# Designing a minibinder against a PilZ domain-containing protein

The target was a PilZ domain-containing protein from Acidobacteriota, or possibly a single domain of it.

Target sequence: MEERRQTERVKVALDARWEGVLAQCSGTVVDLSITGCFILTPDQVQPKELIRIEIALPSSGQLYLWGEVVYQVSEMGFALRFTGMEDTEQAMLELLMNYLHEAESELQTCA

Starting binder: SRVRREYDEHMRSGGTPKEFFAKVTDERMAGEDPDVVRNVKESAVELLSEAQVMRFLRAMMEN

The predicted pose of the binder on its target:
């Protein structure tokens, strides 16, 4: 039960700002799990690059996480694996994921 | 600037920004993991706002 929730990915559309080696850029998180996300942005990143990401919460406020670039889809976006999470960041992300799972289940998502 | 020209032609033909985003997704993500491509396209249809789509497209058009 808990194991499946920790690895399950949810479709989202959360505004985000991210900072890589050179500069901070904007994007939209479109795929989120407890372990990572995919960020829609045409800006370039490098494999293994360390990223600081600020994700806008649905209610208000922000969630700040560190991540490492896993792969990039040229001019479309990149995948992050979250790293170095403190207990409070983990708890906030788990609460967000629970909220998002409830919102998704209220929408018809079957094909 | 090539993307900008293509976007302008798309809009002149009566298309929408989300339709153009889907076209760009198909072109740029050809050969990528089909599950990732599907999630991006479904998010665009189901969840992304026009403003979010336009911010992405403006950035891609380069500015």
């Amino acid at each position: 039960m808990e194991e499946r929730r920790q690895t399950e990915r949810v479709k989202v559309a959360l505004d985000a700002r991210w900072e890589g080696v050179l500069a901070q850029c904007s994007g939209t998180v479109v795929d989120l799990s407890i372990t990572g996300c995919f960020i829609l942005t045409p800006d370039q990143v490098q494999p293994k690059e360390l990223i600081r990401i600020e994700i806008a919460l649905p209610s208000s406020g922000q969630l700040y996480l560190w991540g490492e670039v896993v792969y990039q889809v040229s001019e479309m976006g990149f995948a992050l694996r979250f790293t170095g999470m403190e207990d409070t960041e983990q708890a906030m992300l788990e609460l967000l994921m629970n909220y998002l799972h409830e919102a998704e289940s209220e929408l018809q998502t079957c094909a | 600037s090539r993307v900008r020209r293509e976007y302008d032609e798309h809009m002149r033909s009566g298309g929408t920004p989300k339709e153009f985003f889907a076209k760009v997704t198909d072109e740029r993500m050809a050969g990528e993991d089909p599950d990732v491509v599907r999630n991006v396209k479904e998010s665009a249809v189901e969840l992304l706002s026009e403003a979010q789509v336009m911010r992405f497209l403006r950035a891609m058009m380069e500015n």

Every structure and outcome here is a computational prediction, and none comes from an assay.

## The binder's helices and loops

The first round combined T25R, in the binder's helix 2, with L48Y, in a loop. Thr25 had rested against the target's Met76, and Leu48 against its Ala13. The pair scored far below the starting design and was discarded. The binder could no longer be placed reliably on the target, so there were no new contacts to interpret. Perhaps one of the larger side chains did not fit.

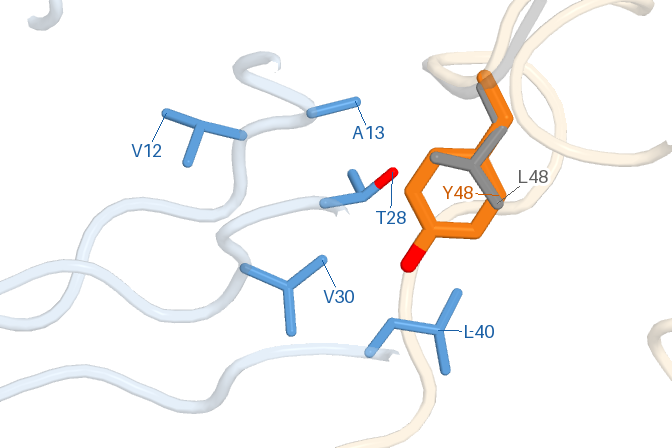
L48Y near target Val12, Ala13, Thr28, Val30 and Leu40, with the old side chain gray, the new one orange and the target's residues blue. Here and below, any dashes link polar atoms that lie close in one sampled model; the description keeps to bonds found in a majority of the models.

Round two tried M60R in helix 4, where the methionine touched the target's Pro42 and Glu75. It was predicted to be neutral and was not kept. Arginine formed a salt bridge with Glu75, but the binder lost contacts with target Ala13, which may have offset the gain.

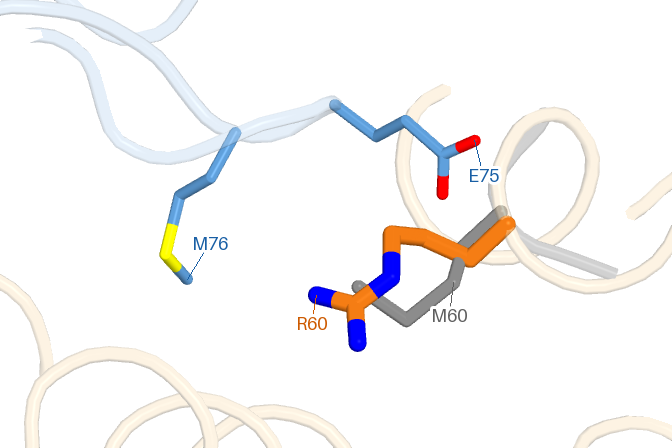
M60R beside target Glu75 and Met76, with the old binder laid onto the new pose.

Next came L47I, at a helix 3 leucine lying against the target's Lys11 and Val12. This was expected to hurt, and leucine stayed. Isoleucine retained both neighbors and also reached target Ala13, so the contacts did not explain the loss. Its branching close to the backbone may have suited this stretch of helix less well.

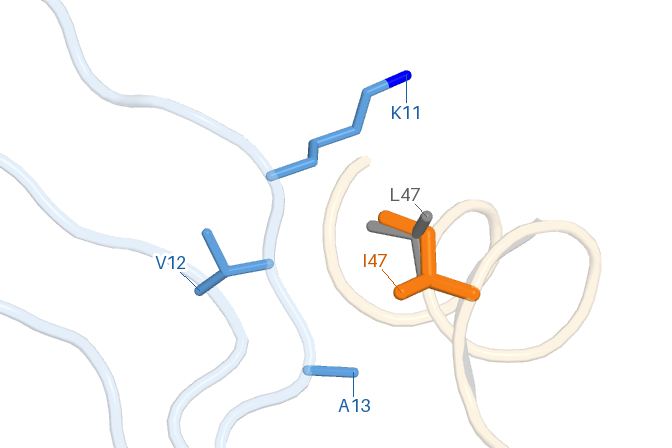
L47I with target Lys11, Val12 and Ala13.

Round four changed two loop residues, through E32Q and L48A. The binder's Glu32 had touched target Val73, and its Leu48 target Ala13. The variant scored level with the starting design and was set aside. Glutamine still met Val73, while alanine only grazed Ala13. New contacts elsewhere, including with target Val30 and Phe38, may have compensated.

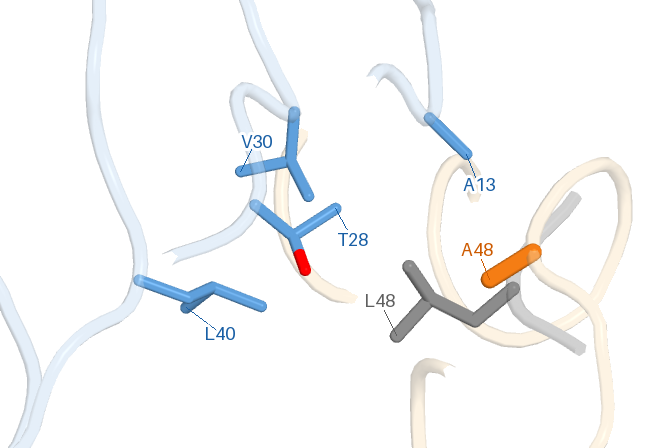
L48A among target Ala13, Thr28, Val30 and Leu40.

## Around the target's Phe38 and Met76

Round five paired T25V, at the threonine facing target Met76, with V40M, at a helix 3 valine on target Phe38. Together they were predicted to stabilize the complex, and both entered the best design so far. The binder's Met40 reached target Val30 as well as Phe38, while Val25 only brushed Met76. A longer, flexible side chain plausibly covered this hydrophobic patch better, but the round could not separate the two substitutions.

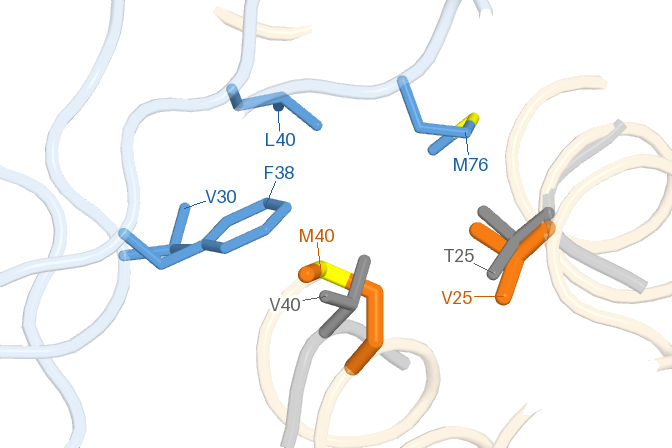
V40M and T25V with target Val30, Phe38, Leu40 and Met76.

On that background, E32R reversed the charge of the loop glutamate touching target Val73. The substitution was predicted to boost binding and was carried forward. Arginine lay against target Tyr71 instead, and the binder's Arg28 gained a hydrogen bond to the backbone of target Ser74. Arginine's flat, positive tip often suits aromatic rings, which could explain the benefit.

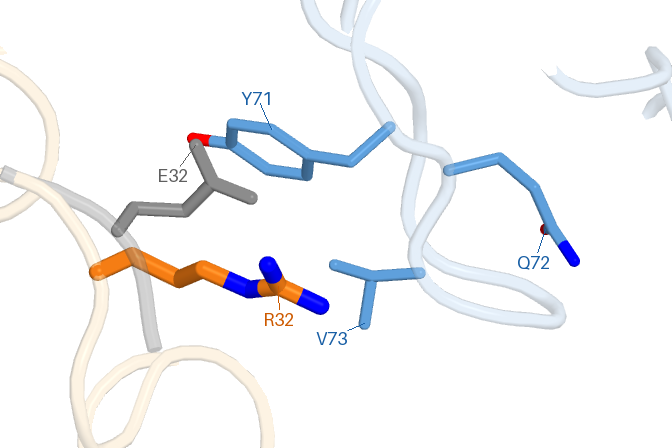
E32R near target Tyr71, Gln72 and Val73, with the old binder laid onto the new pose.

Round seven made F21L in helix 2, where the phenylalanine leaned on the target's Leu40. It was predicted to be strongly deleterious and was dropped. Leucine found no lasting contact with the target. Being hydrophobic was apparently not enough here without the reach of the ring.

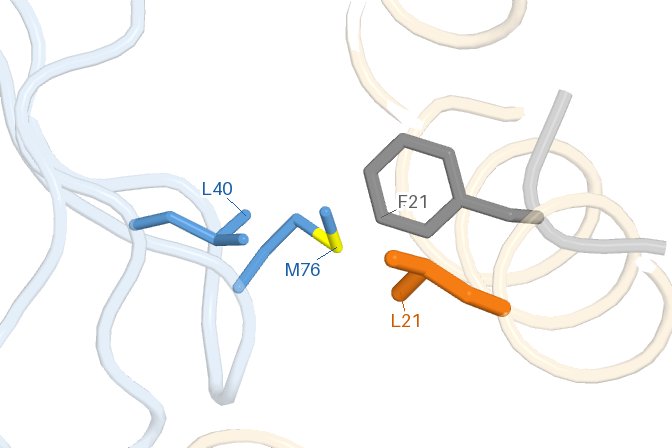
F21L with target Leu40 and Met76.

Then M60F replaced the helix 4 methionine, which by now touched the target's Glu75 and Met76. This scored below the best design so far, so methionine remained. The ring kept Glu75 but lost Met76. Since arginine had been tolerated earlier, this position may prefer a flexible chain to a rigid ring.

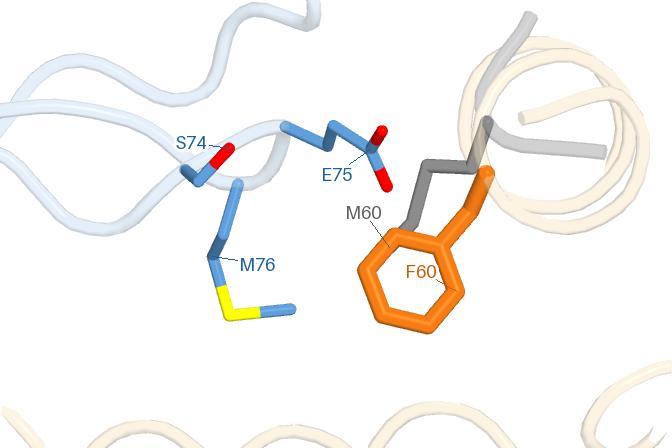
M60F beside target Ser74, Glu75 and Met76.

## The target's Lys11 and the edges of the interface

Round nine combined E42V in helix 3 with N63R at the binder's C terminus. Glu42 had formed a salt bridge with target Lys11, while Asn63 had scarcely reached target Glu75. The pair was predicted to diminish binding sharply, and neither was kept. Valine only skimmed Lys11, and arginine made glancing contact with target Pro42 and Asp43. The lost salt bridge was a likely cause, although the terminal change may have contributed.

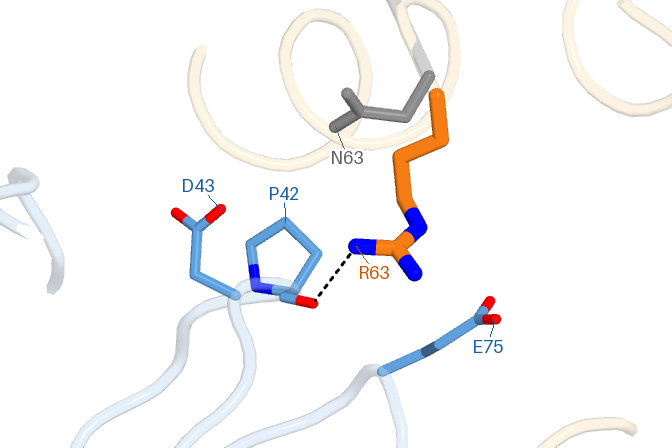
N63R near target Pro42, Asp43 and Glu75, with the old binder laid onto the new pose.

In round ten, R32A changed the loop arginine on target Tyr71, and E46L changed the other helix 3 glutamate paired with target Lys11. The combination was expected to hurt badly and was rejected. Neither new side chain held a steady contact with the target. Alanine was probably too short for the tyrosine, and leucine offered the lysine no opposite charge, but their shares of the loss were unknown.

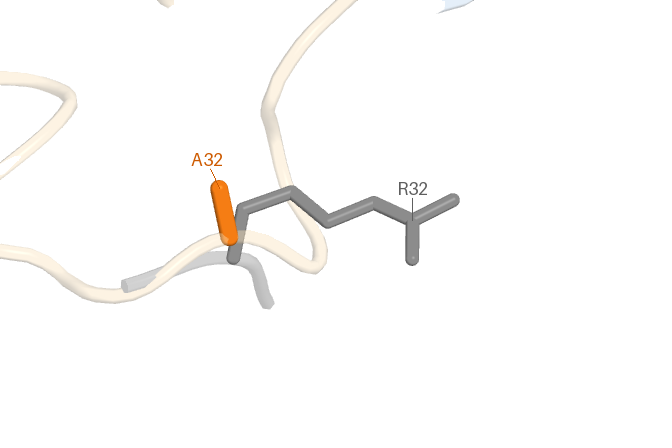
R32A with the old binder laid onto the new pose and no target residue close enough to be drawn.

Round eleven brought E46K and F56L. The binder's Glu46 was paired with target Lys11, while Phe56, in helix 4, covered the target's Leu40, Thr41, Pro42 and Met76. These substitutions were predicted to destabilize the complex and were left behind. Lys46 put a positive charge beside Lys11, and Leu56 retained only Leu40 and Thr41. Charge repulsion was a reasonable suspect, though the altered packing could also have mattered.

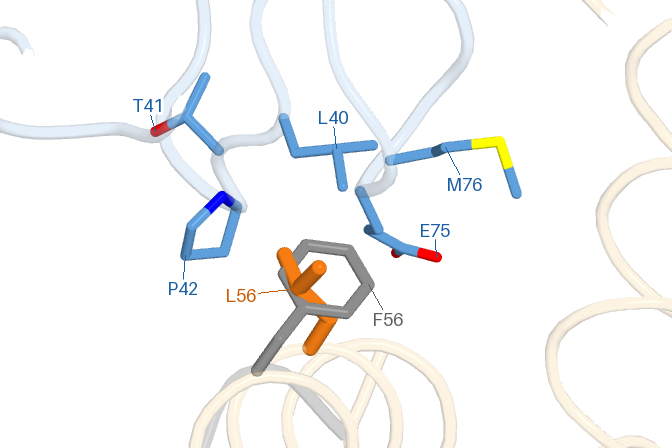
F56L among target Leu40, Thr41, Pro42, Glu75 and Met76.

Round twelve changed the loop arginine on target Tyr71 by itself, with R32F. The result scored far below the best design so far, and arginine stayed. Phenylalanine settled on target Val73 instead, and the binder's helix 2 lost several contacts. This suggested that bulk alone could not replace arginine's reach and charge.

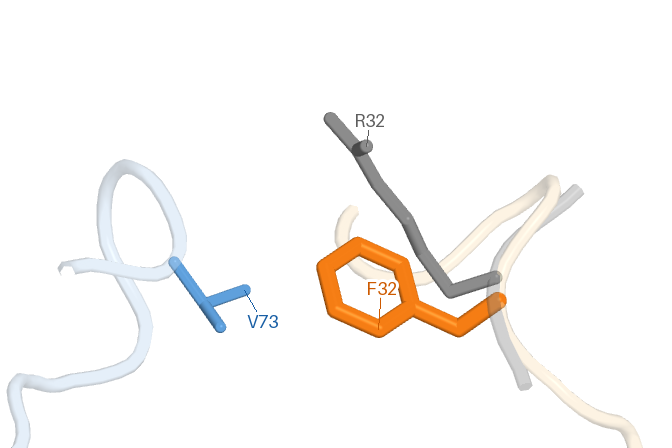
R32F beside target Val73, with the old binder laid onto the new pose.

## The hydrophobic center and its neighbors

Round thirteen combined M40F and F56I. The binder's Met40 lay on target Val30, Phe38 and Met76, and its Phe56 on target Leu40, Thr41, Pro42 and Met76. Predicted to destabilize the complex greatly, the pair was discarded. Phe40 added a contact with target Leu40, while Ile56 lost Met76. The new ring may have crowded the center, or isoleucine may have fitted poorly; neither was tested alone.

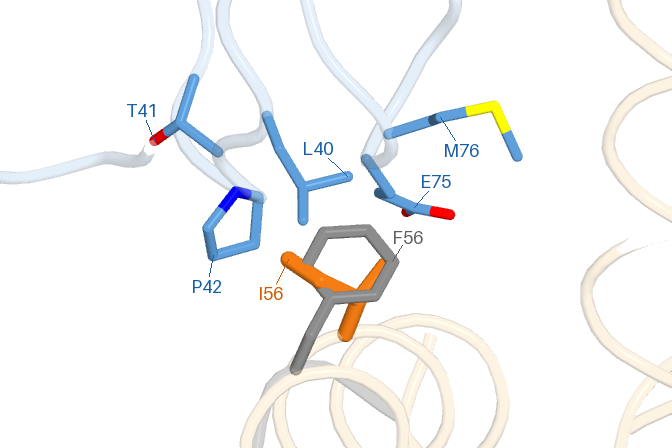
F56I with target Leu40, Thr41, Pro42, Glu75 and Met76.

Next was R28E in helix 2. That arginine had hydrogen-bonded to the backbone of target Ser74 and rested on target Met76. The change was predicted to diminish binding and was not retained. Glutamate only grazed target Val73 and Met76. It probably suffered from being shorter and unable to donate the hydrogen bond, and its charge may have been unwelcome near target Glu75.

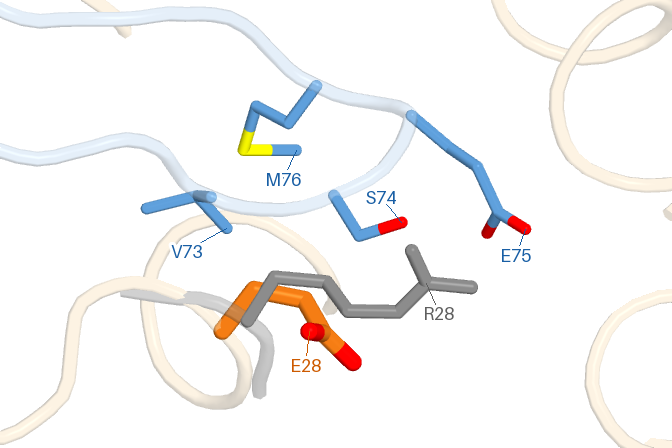
R28E near target Val73, Ser74, Glu75 and Met76.

Round fifteen tried E46D, at the helix 3 glutamate that touched target Lys11 and formed a salt bridge with it. This was expected neither to help nor to hurt, so glutamate remained. Aspartate preserved both interactions. Alongside the leucine and lysine variants, that suggested negative charge mattered more here than exact length.

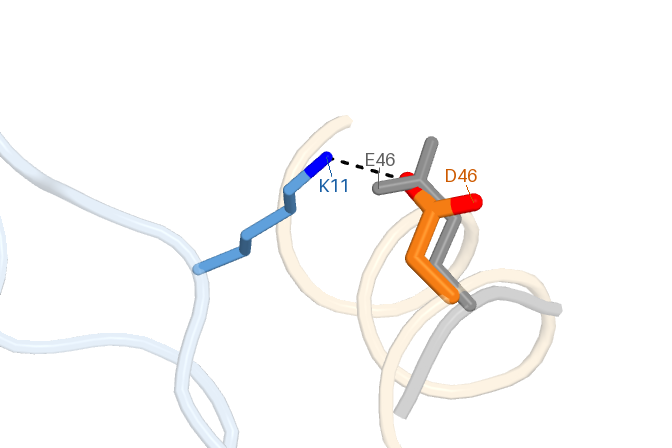
E46D beside target Lys11.

Round sixteen put R28F together with M40F. The binder's Arg28 had engaged target Ser74 and Met76, and its Met40 target Val30, Phe38 and Met76. The pair was predicted to be deleterious and was dropped. Phe28 touched target Glu75 and Met76 without the hydrogen bond, while Phe40 met target Leu40 and Met76 but left Val30 and Phe38. The binder's Arg32 also came off target Tyr71, so the rings may have shifted how the binder sat.

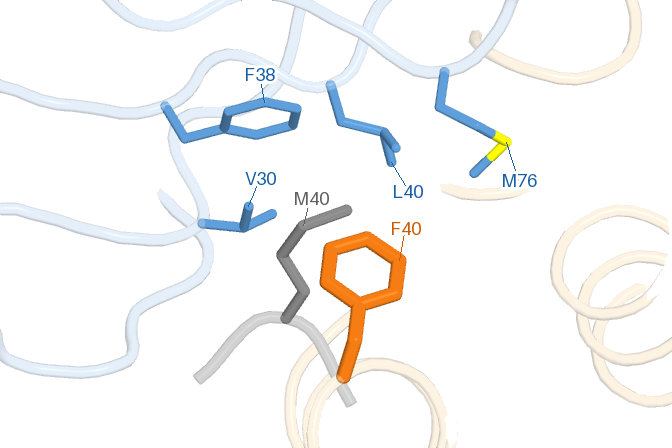
M40F among target Val30, Phe38, Leu40 and Met76.

Round seventeen made F56V, at the helix 4 phenylalanine covering target Leu40, Thr41, Pro42 and Met76. It scored above the best design so far and was carried forward. Valine kept all those partners except Pro42. Meanwhile, the binder's Arg55 gained hydrogen bonds to target Ser26, and its Leu48 reached target Val30. A smaller side chain may have let helix 4 settle more favorably. Leucine and isoleucine were also smaller than phenylalanine, but each had come with a second substitution that could have hidden any benefit.

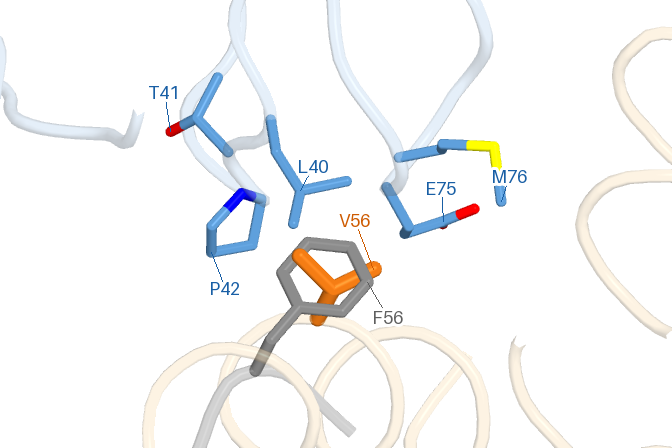
F56V with target Leu40, Thr41, Pro42, Glu75 and Met76.

Then M40V restored the original helix 3 residue, replacing the methionine on target Val30, Phe38 and Met76. It was predicted to be neutral, and methionine stayed. Valine held Val30 and Phe38, while helix 3 gained hydrogen bonds to the target's backbone. Methionine's length therefore seemed dispensable in this background, a reason for caution about crediting it with the gain in round five.

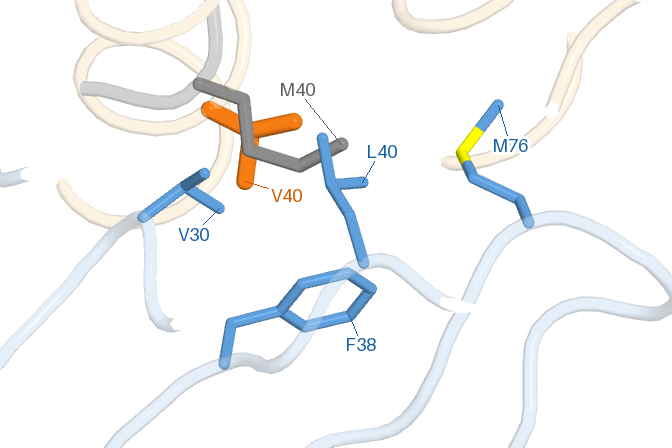
M40V near target Val30, Phe38, Leu40 and Met76.

Round nineteen tried V36I in helix 3, where valine sat against the target's Arg9, Asp31 and Phe38. The variant scored about level with the best design so far and was not adopted. Isoleucine touched the same residues, so its extra carbon apparently fitted without adding much.

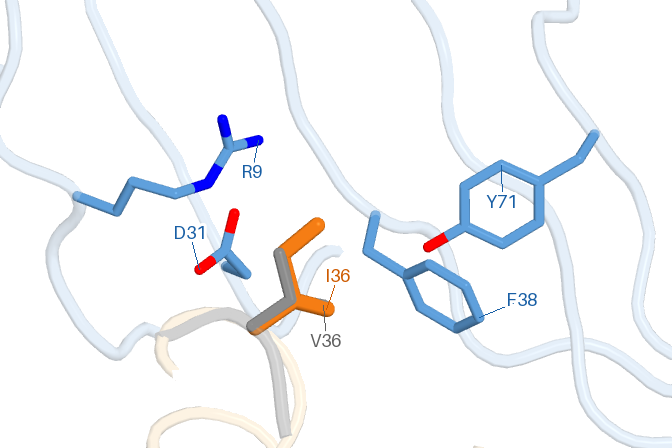
V36I with target Arg9, Asp31, Phe38 and Tyr71.

## The interface as a whole

The best design overall came from round seventeen and carried T25V, E32R, V40M and F56V. It scored far above the starting design, and its interface was predicted with confidence.

Final binder: SRVRREYDEHMRSGGTPKEFFAKVVDERMAGRDPDVVRNMKESAVELLSEAQVMRVLRAMMEN

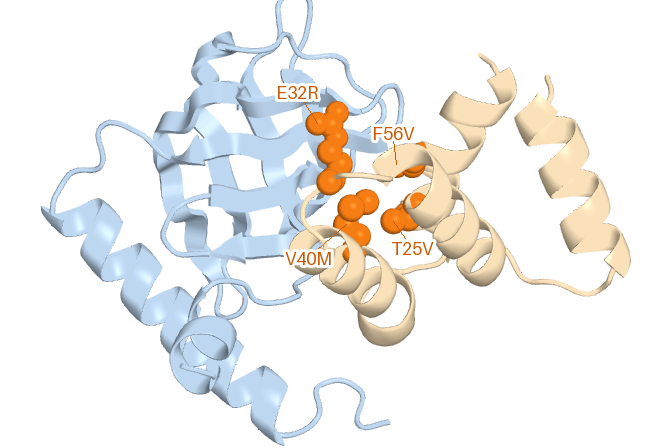
The final complex, with the target pale blue, the binder pale orange and the side chains that differ from the start as orange spheres.

So what did this target want from a binder? The predictions favored a hydrophobic center of moderate bulk over the target's Val30, Phe38, Leu40 and Met76. On the binder, that meant methionine or valine at position 40 and valine at 56, supported by Val25, Met29 and valine or isoleucine at 36. They also favored phenylalanine at binder position 21 to reach target Leu40, leucine at 47, and a flexible chain at 60.

Around that center, they favored the binder's Arg32 against target Tyr71, its Arg28 beside target Ser74 and Glu75, and acidic side chains at 42 and 46 facing target Lys11. They disfavored leucine at binder position 21, glutamate at 28, isoleucine at 47, and phenylalanine at 32 or 60. With less certainty, because the substitutions came in pairs, they also argued against phenylalanine at 40, combining Arg25 with Tyr48, and giving up either acid beside the target's lysine.